The target is antitoxin HicB from Auritidibacter.

Target sequence: MSAYTAIARRWSGGWEIHVTDLGVTQARTLAAAEQQAADYIETLTGEAPVAVTDTPDLGELGSKVVQARKLSQDAAEAQARAASEIRGAVAELRSQGLSVTDIAAILGVSRGRVSQLTTGPHEEKAAA

Starting binder: SEEAKRILKEGGKELSKLEEEFNSVEDLEKKRQILLKIIDKLKELSKQINFIELDAQIAAIRDVLENRPPTKKRYDTILNVAQGIFGKMVEFAN

A model of the two together, with the target as the first chain:
Amino acid sequence: MSAYTAIARRWSGGWEIHVTDLGVTQARTLAAAEQQAADYIETLTGEAPVAVTDTPDLGELGSKVVQARKLSQDAAEAQARAASEIRGAVAELRSQGLSVTDIAAILGVSRGRVSQLTTGPHEEKAAA
Amino acid sequence: SEEAKRILKEGGKELSKLEEEFNSVEDLEKKRQILLKIIDKLKELSKQINFIELDAQIAAIRDVLENRPPTKKRYDTILNVAQGIFGKMVEFAN
Repeated sequence: MSAYTAIARRWSGGWEIHVTDLGVTQARTLAAAEQQAADYIETLTGEAPVAVTDTPDLGELGSKVVQARKLSQDAAEAQARAASEIRGAVAELRSQGLSVTDIAAILGVSRGRVSQLTTGPHEEKAAA
Repeated sequence: SEEAKRILKEGGKELSKLEEEFNSVEDLEKKRQILLKIIDKLKELSKQINFIELDAQIAAIRDVLENRPPTKKRYDTILNVAQGIFGKMVEFAN
């Protein structure tokens, strides 16, 4: 599957989508831009499916948007890692004989939270 | 310019009629012929307003219409691109 890049620029009719080396198409909304670019590429080349990475052109704000998205992603990853480490710690403390009450005190969480963390090895994304 | 705006206003009326015709037919060969008229009109307008920046794209679309298998998806996509090309001409004239 061939990969293509496109840049979406705001214009009076919605979004102008510049497909690298292949020309320009358009979409009314940014959400539709990737699919419209893929359809354009298929129309010109006959290839399907194609992978398109469509990047909004926000000018100088673009680097700030990228940085903010990276920070948000890093925070989500840190949260997931912390949940995994806490689950591991609870499992170890239980294996050493500590009660749910004492583990809750050590971790600074409710007893109910400790019980959730000891519910088997299944990863509970919503609880983390 | 005012002359480019006038040219595009009249051309836009013709393009709108061709778009309506495109949407009113289901036969792919009829759709292809209508798209060829639209593309040829875009080339004519490009020349009249001296806006040649998209001439290579117009030519590539014409080549697709002449040489690639007909599909509804391909032709709907070409209409969308043609609408965008005309929109860029209007922006250039303003």

Every structure and every change in binding described here comes from prediction, not measurement.

## Design 1

Problem: The binder's Q57, on helix 3, lies against target G23 and V24 and hydrogen-bonds to Y40 and the V24 backbone. Its E91, on helix 4, grazes target W11 and S12. What do Q57->N and E91->K do?

Solution: Predicted affinity falls, so the starting binder remains the parent. No reliable pose emerges. The shorter asparagine may miss glutamine's hydrogen bonds, though the charge reversal could also matter.

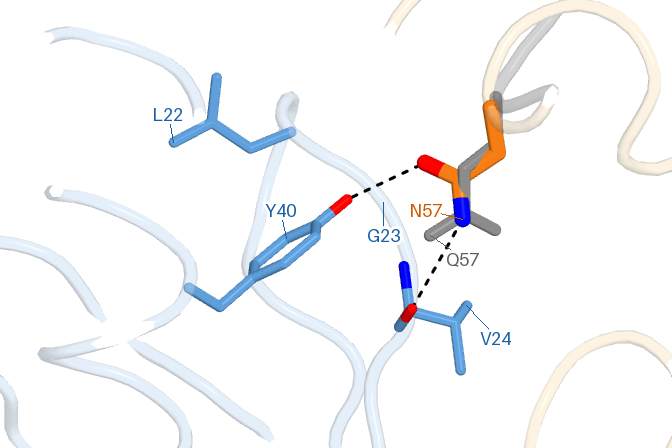
Q57->N near target G23, V24 and Y40, with the old side chain gray, the new one orange and target residues blue. Dashes in these pictures mark polar contacts in a single prediction; the text follows the consensus of the predictions, so the two can differ.

## Design 2

Problem: On binder helix 4, R74 rests on target T43 and hydrogen-bonds to its backbone. How does R74->M fare?

Solution: It is a better predicted binder and becomes the parent. M74 still touches T43, without the hydrogen bond. Elsewhere, binder Q83 gains a bond to target Q26 while some other contacts lapse, leaving no clear explanation.

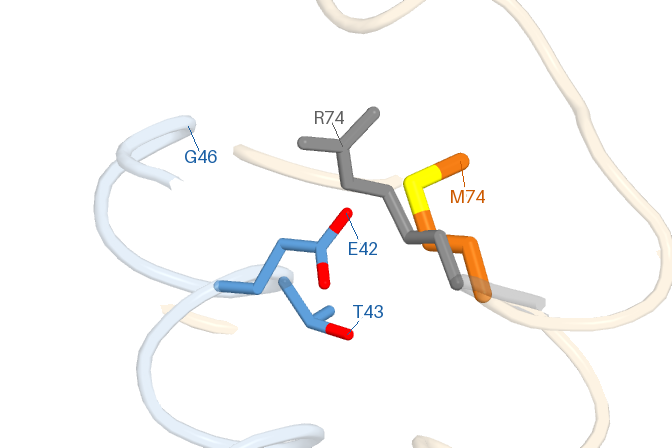
R74->M beside target E42, T43 and G46.

## Design 3

Problem: On binder helix 4, T77 sits against target D39 and Y40, while N80 hydrogen-bonds to target T25, Q26 and Q36. What follows from T77->W with N80->S?

Solution: The design comes out far behind in the prediction, with an uncertain pose. Tryptophan may crowd the target helix, and serine may be too short for asparagine's bonds. Either could be responsible.

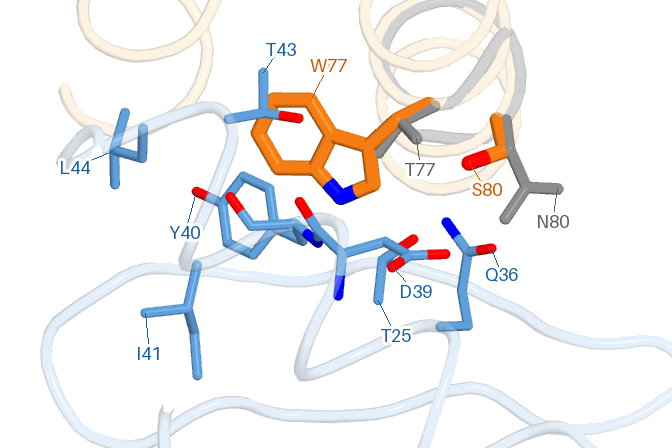
T77->W and N80->S laid onto the parent's pose, near target T25, Q36, D39 and Y40.

## Design 4

Problem: R68, in a binder loop, hydrogen-bonds to the backbone of target L44. What does R68->Y do?

Solution: The mutation is predicted to diminish binding. Y68 only brushes L44, probably because a rigid ring cannot reach the backbone at this helix end as flexible arginine does.

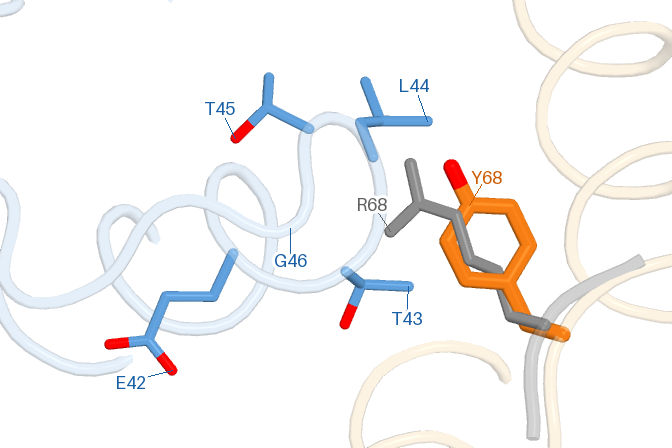
R68->Y near target T43, L44 and T45.

## Design 5

Problem: G12, on binder helix 1, has no lasting contact with the target. Does G12->E matter?

Solution: Predicted affinity is about unchanged, and the parent stays. Glutamate generally suits a helix better than glycine, but E12 finds no target partner either.

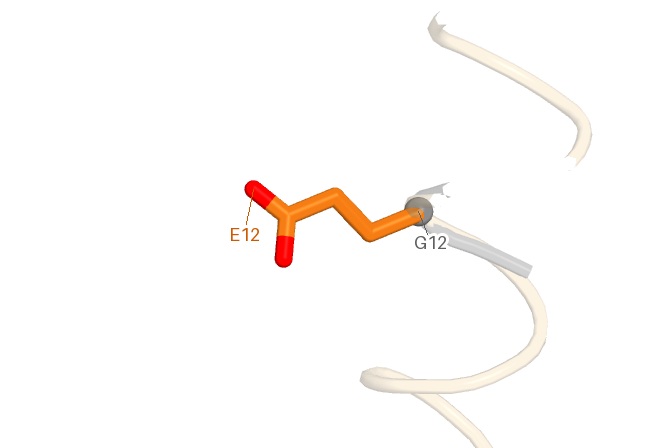
G12->E, with no target residue close enough to show.

## Design 6

Problem: Binder Q57 touches target G23 and hydrogen-bonds to V24 and Y40. Binder Q83, on helix 4, bonds to target Q26. How do Q57->Y and Q83->K fare?

Solution: This is a far poorer predicted binder, and it cannot be placed reliably. Tyrosine may not fit where the slimmer amide does, but the lysine's effect cannot be separated.

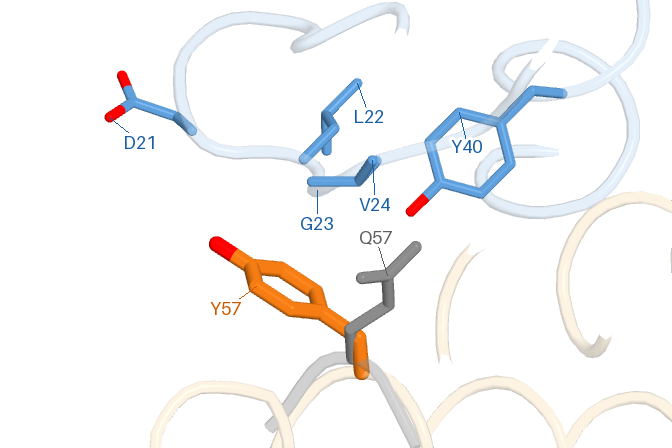
Q57->Y beside target G23, V24 and Y40.

## Design 7

Problem: Binder V64, on helix 3, nestles against target T43 and L44. Binder K88, on helix 4, forms a salt bridge with target E16, near R9. What about V64->M with K88->H?

Solution: Predicted affinity falls sharply, leaving no trustworthy pose. Histidine, short and mostly neutral, probably gives up the salt bridge, and methionine may fit poorly against L44.

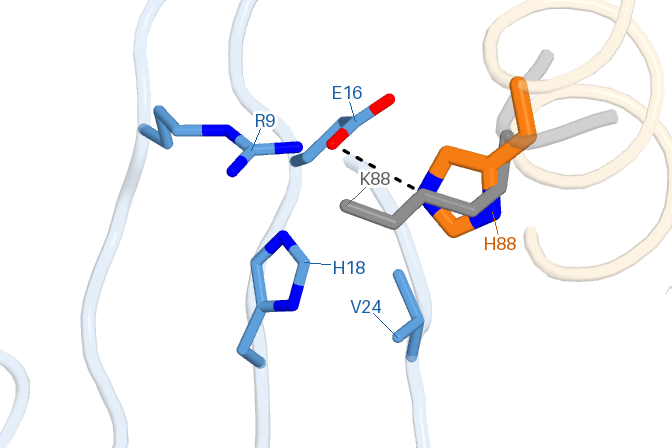
K88->H near target R9, E16 and H18.

## Design 8

Problem: M74 and I78, on binder helix 4, both lean on target T43. What happens with M74->L and I78->V?

Solution: The pair is predicted to diminish binding greatly, and the new contacts are uncertain. Both mutations are conservative, but earlier branching at 74 or a lost carbon at 78 might spoil the fit around T43.

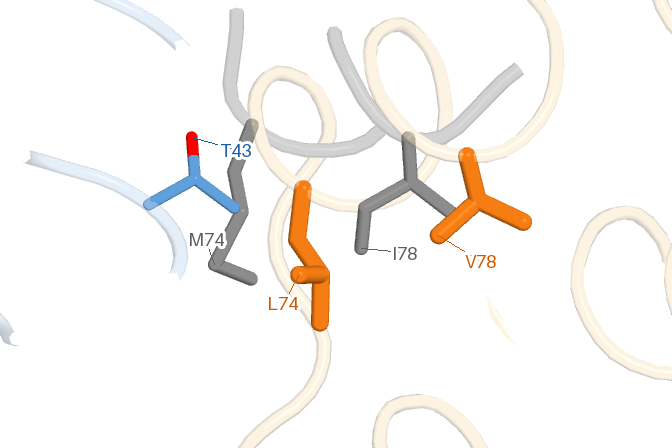
M74->L and I78->V around target T43.

## Design 9

Problem: Binder Q57 hydrogen-bonds to target V24 and Y40, and binder N80 to target T25, Q26 and Q36. What do Q57->M and N80->T do?

Solution: In the prediction, the design scores far below the parent and has no dependable pose. An amide both donates and accepts hydrogen bonds; methionine cannot match that, and threonine has less reach. Either loss could explain the result.

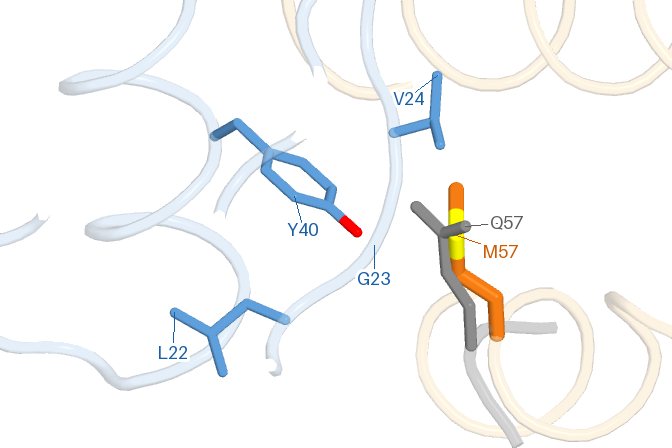
Q57->M near target G23, V24 and Y40.

## Design 10

Problem: Binder V64 touches target T43 and L44, and binder K88 pairs with target E16. How does V64->L with K88->E compare?

Solution: Predicted affinity falls steeply, and the pose is unresolved. Glutamate would face E16 with a like charge, making repulsion a plausible cause, although neither mutation is tested alone.

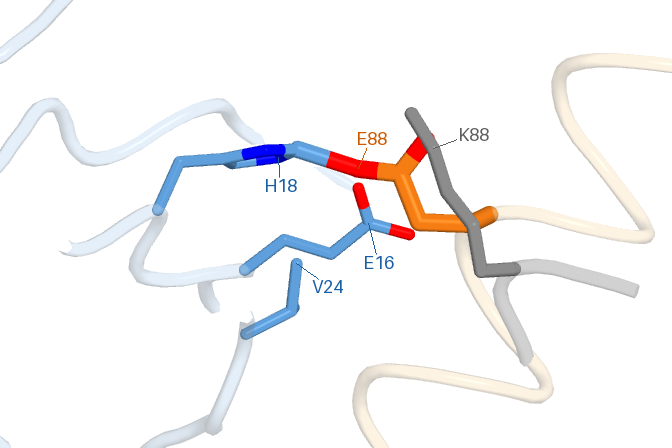
K88->E near target E16, H18 and V24.

## Design 11

Problem: Binder V64 lies against target T43 and L44, while G84, on binder helix 4, skims target V24 and Q26. What do V64->L and G84->Y give?

Solution: The design comes out far ahead in the prediction, and both mutations enter the parent. L64 contacts L44. Y84 lies across target W11, E16, V24 and Q26 and hydrogen-bonds to E16, while binder K88 gains contact with W11.

The ring probably fills space that glycine leaves empty over the target's strands, though leucine's share is unknown. Leucine's acceptance here also points toward K88->E as the trouble in design 10.

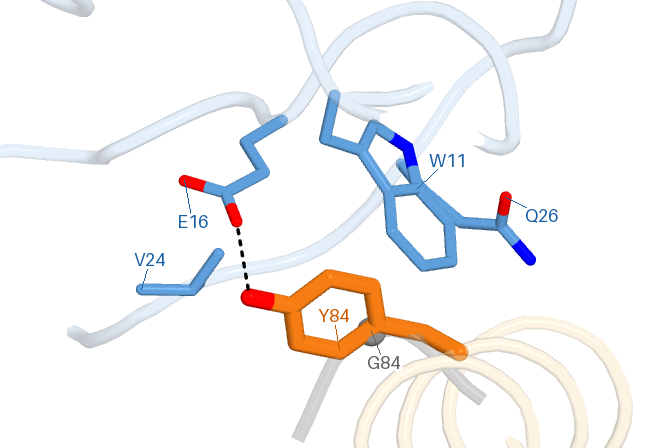
G84->Y among target W11, E16, V24 and Q26.

## Design 12

Problem: Neither the binder's G12 nor its loop residue P70 steadily touches the target. What comes of G12->E with P70->L?

Solution: Predicted affinity rises, making this the parent. Neither new residue engages the target, but contacts shift elsewhere: binder L64 meets target T43 and binder M74 meets target E42, while binder R68 loses its bond to target L44. Since G12->E alone changed little earlier, replacing proline may be what lets the neighboring helices settle differently.

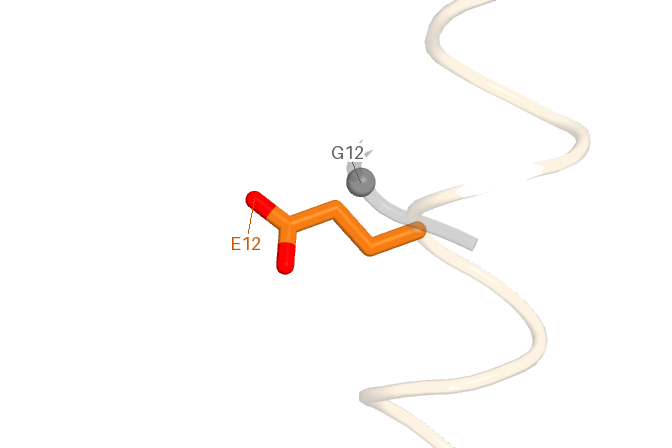
G12->E, with no target residue in range.

## Design 13

Problem: Binder A56, on helix 3, and K72, on helix 4, lack stable target contacts. What is the effect of A56->P and K72->E?

Solution: The design is about level in the prediction and is not kept. Neither replacement engages the target, which may be why even a proline and a charge reversal are tolerated.

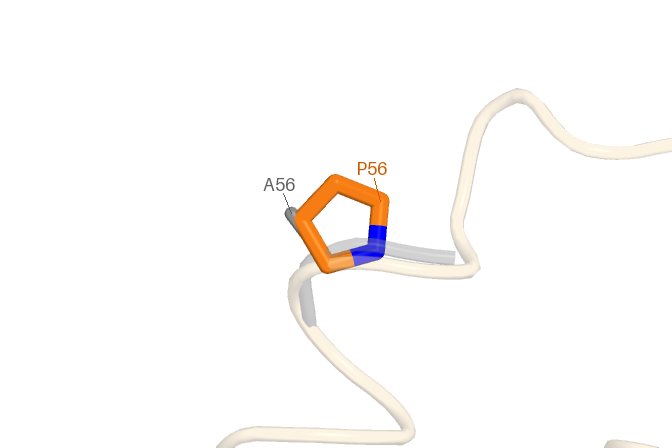
A56->P, with no target residue near enough to draw.

## Design 14

Problem: K43, on binder helix 2, has no regular partner on the target. What does K43->F change?

Solution: Predicted affinity holds roughly steady, and the parent stays. F43 also lacks a partner, so its ring presumably buries no target surface.

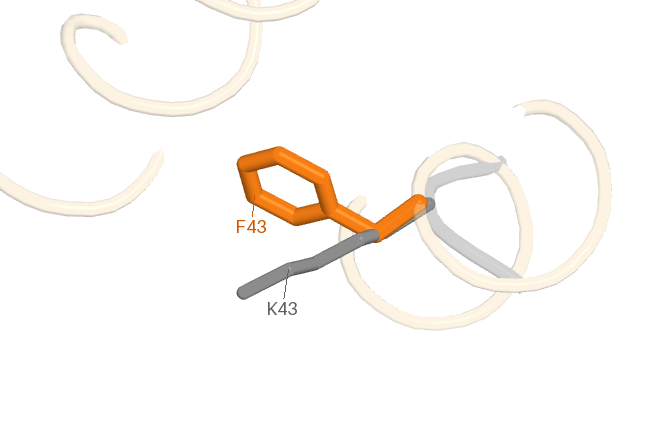
K43->F, with no target residue in view.

## Design 15

Problem: Binder N80 hydrogen-bonds to target T25, Q26 and Q36. Binder K88 rests on target W11 and pairs with E16. How do N80->H and K88->S fare?

Solution: The result is a poorer predicted binder. H80 keeps bonds to Q26 and Q36 but loses T25. S88 scarcely reaches W11 and forms no salt bridge, and binder E91 now sits near the like-charged target E16. Losses at either position could contribute.

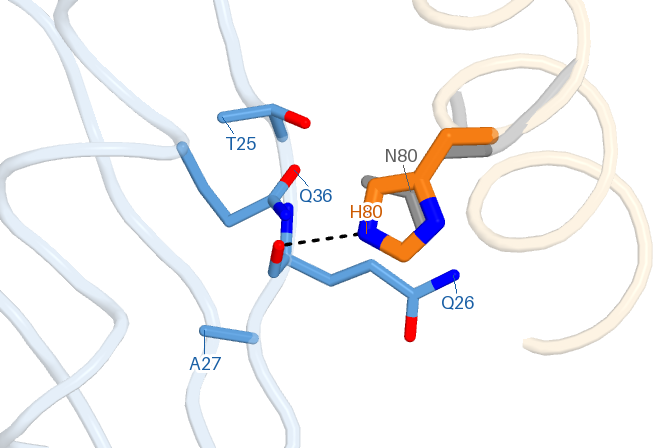
N80->H beside target T25, Q26 and Q36.

## Design 16

Problem: Binder A56 and Y75, the latter on helix 4, make no persistent target contact. What about A56->P with Y75->F?

Solution: The prediction is roughly a tie, so the parent is retained. Neither new residue joins the interface. Binder R68 regains its bond to the target L44 backbone, without evident benefit.

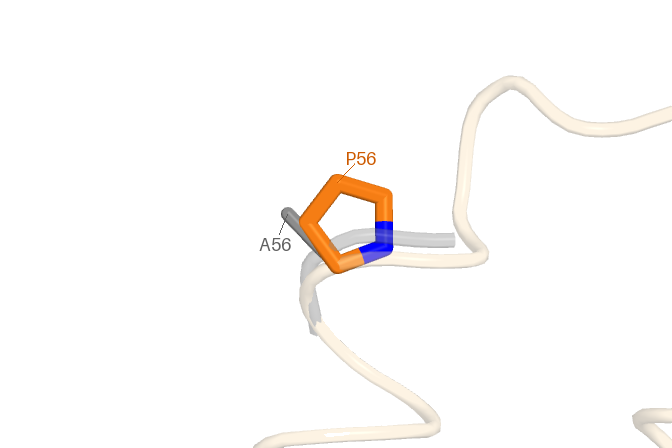
A56->P, with no target residue close enough to appear.

## Design 17

Problem: Binder A56 has no steady partner, while binder M74 lies against target E42 and T43. What do A56->P and M74->D do?

Solution: Predicted affinity hardly moves, and neither mutation is kept. D74 touches T43 and hydrogen-bonds to it, perhaps offsetting the lost E42 contact. This suggests that design 2 owes more to removing arginine than to adding a hydrophobic side chain.

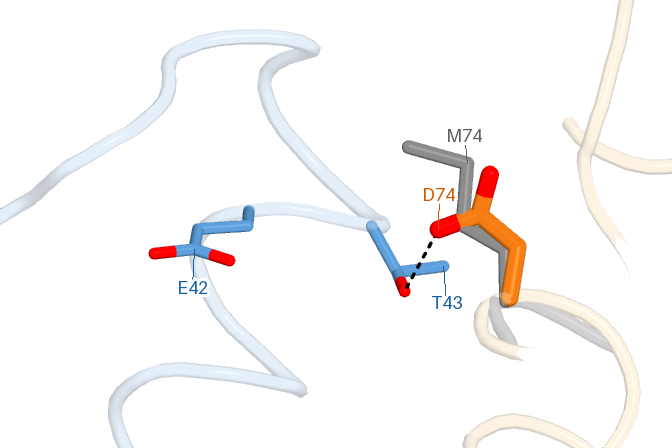
M74->D beside target E42 and T43.

## What the predictions favor

Design 12 is the best overall and a far better predicted binder than the start. It carries G12->E, V64->L, P70->L, R74->M and G84->Y.

Final sequence: SEEAKRILKEGEKELSKLEEEFNSVEDLEKKRQILLKIIDKLKELSKQINFIELDAQIAAIRDLLENRPLTKKMYDTILNVAQYIFGKMVEFAN

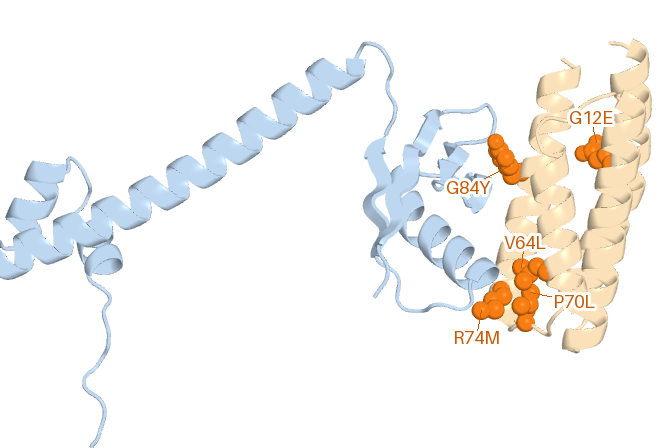
The final complex, with the target pale blue, the binder pale orange and side chains that differ from the start as orange spheres.

Over the target's strands, the predictions favor tyrosine at binder position 84, covering target W11, E16, V24 and Q26, and lysine at 88 to pair with E16. They also favor amides at binder 57, for target V24 and Y40, and at binder 80, for target T25, Q26 and Q36. These preferences are inferred from paired mutations.

Along the target helix from D39 to L44, the favored binder offers leucine at 64, threonine at 77, isoleucine at 78 and arginine at 68 to reach the backbone. Position 74 accepts methionine or aspartate. Binder K73 and V81 also contact this helix but are untested.

Changes to avoid, going by the predictions, are replacing either amide, removing or reversing the charge at 88, and putting tyrosine at 68. Tryptophan at 77, methionine at 64 and M74->L with I78->V are also suspect. Mutations outside the interface mostly leave predicted affinity alone, with loop position 70 a possible exception.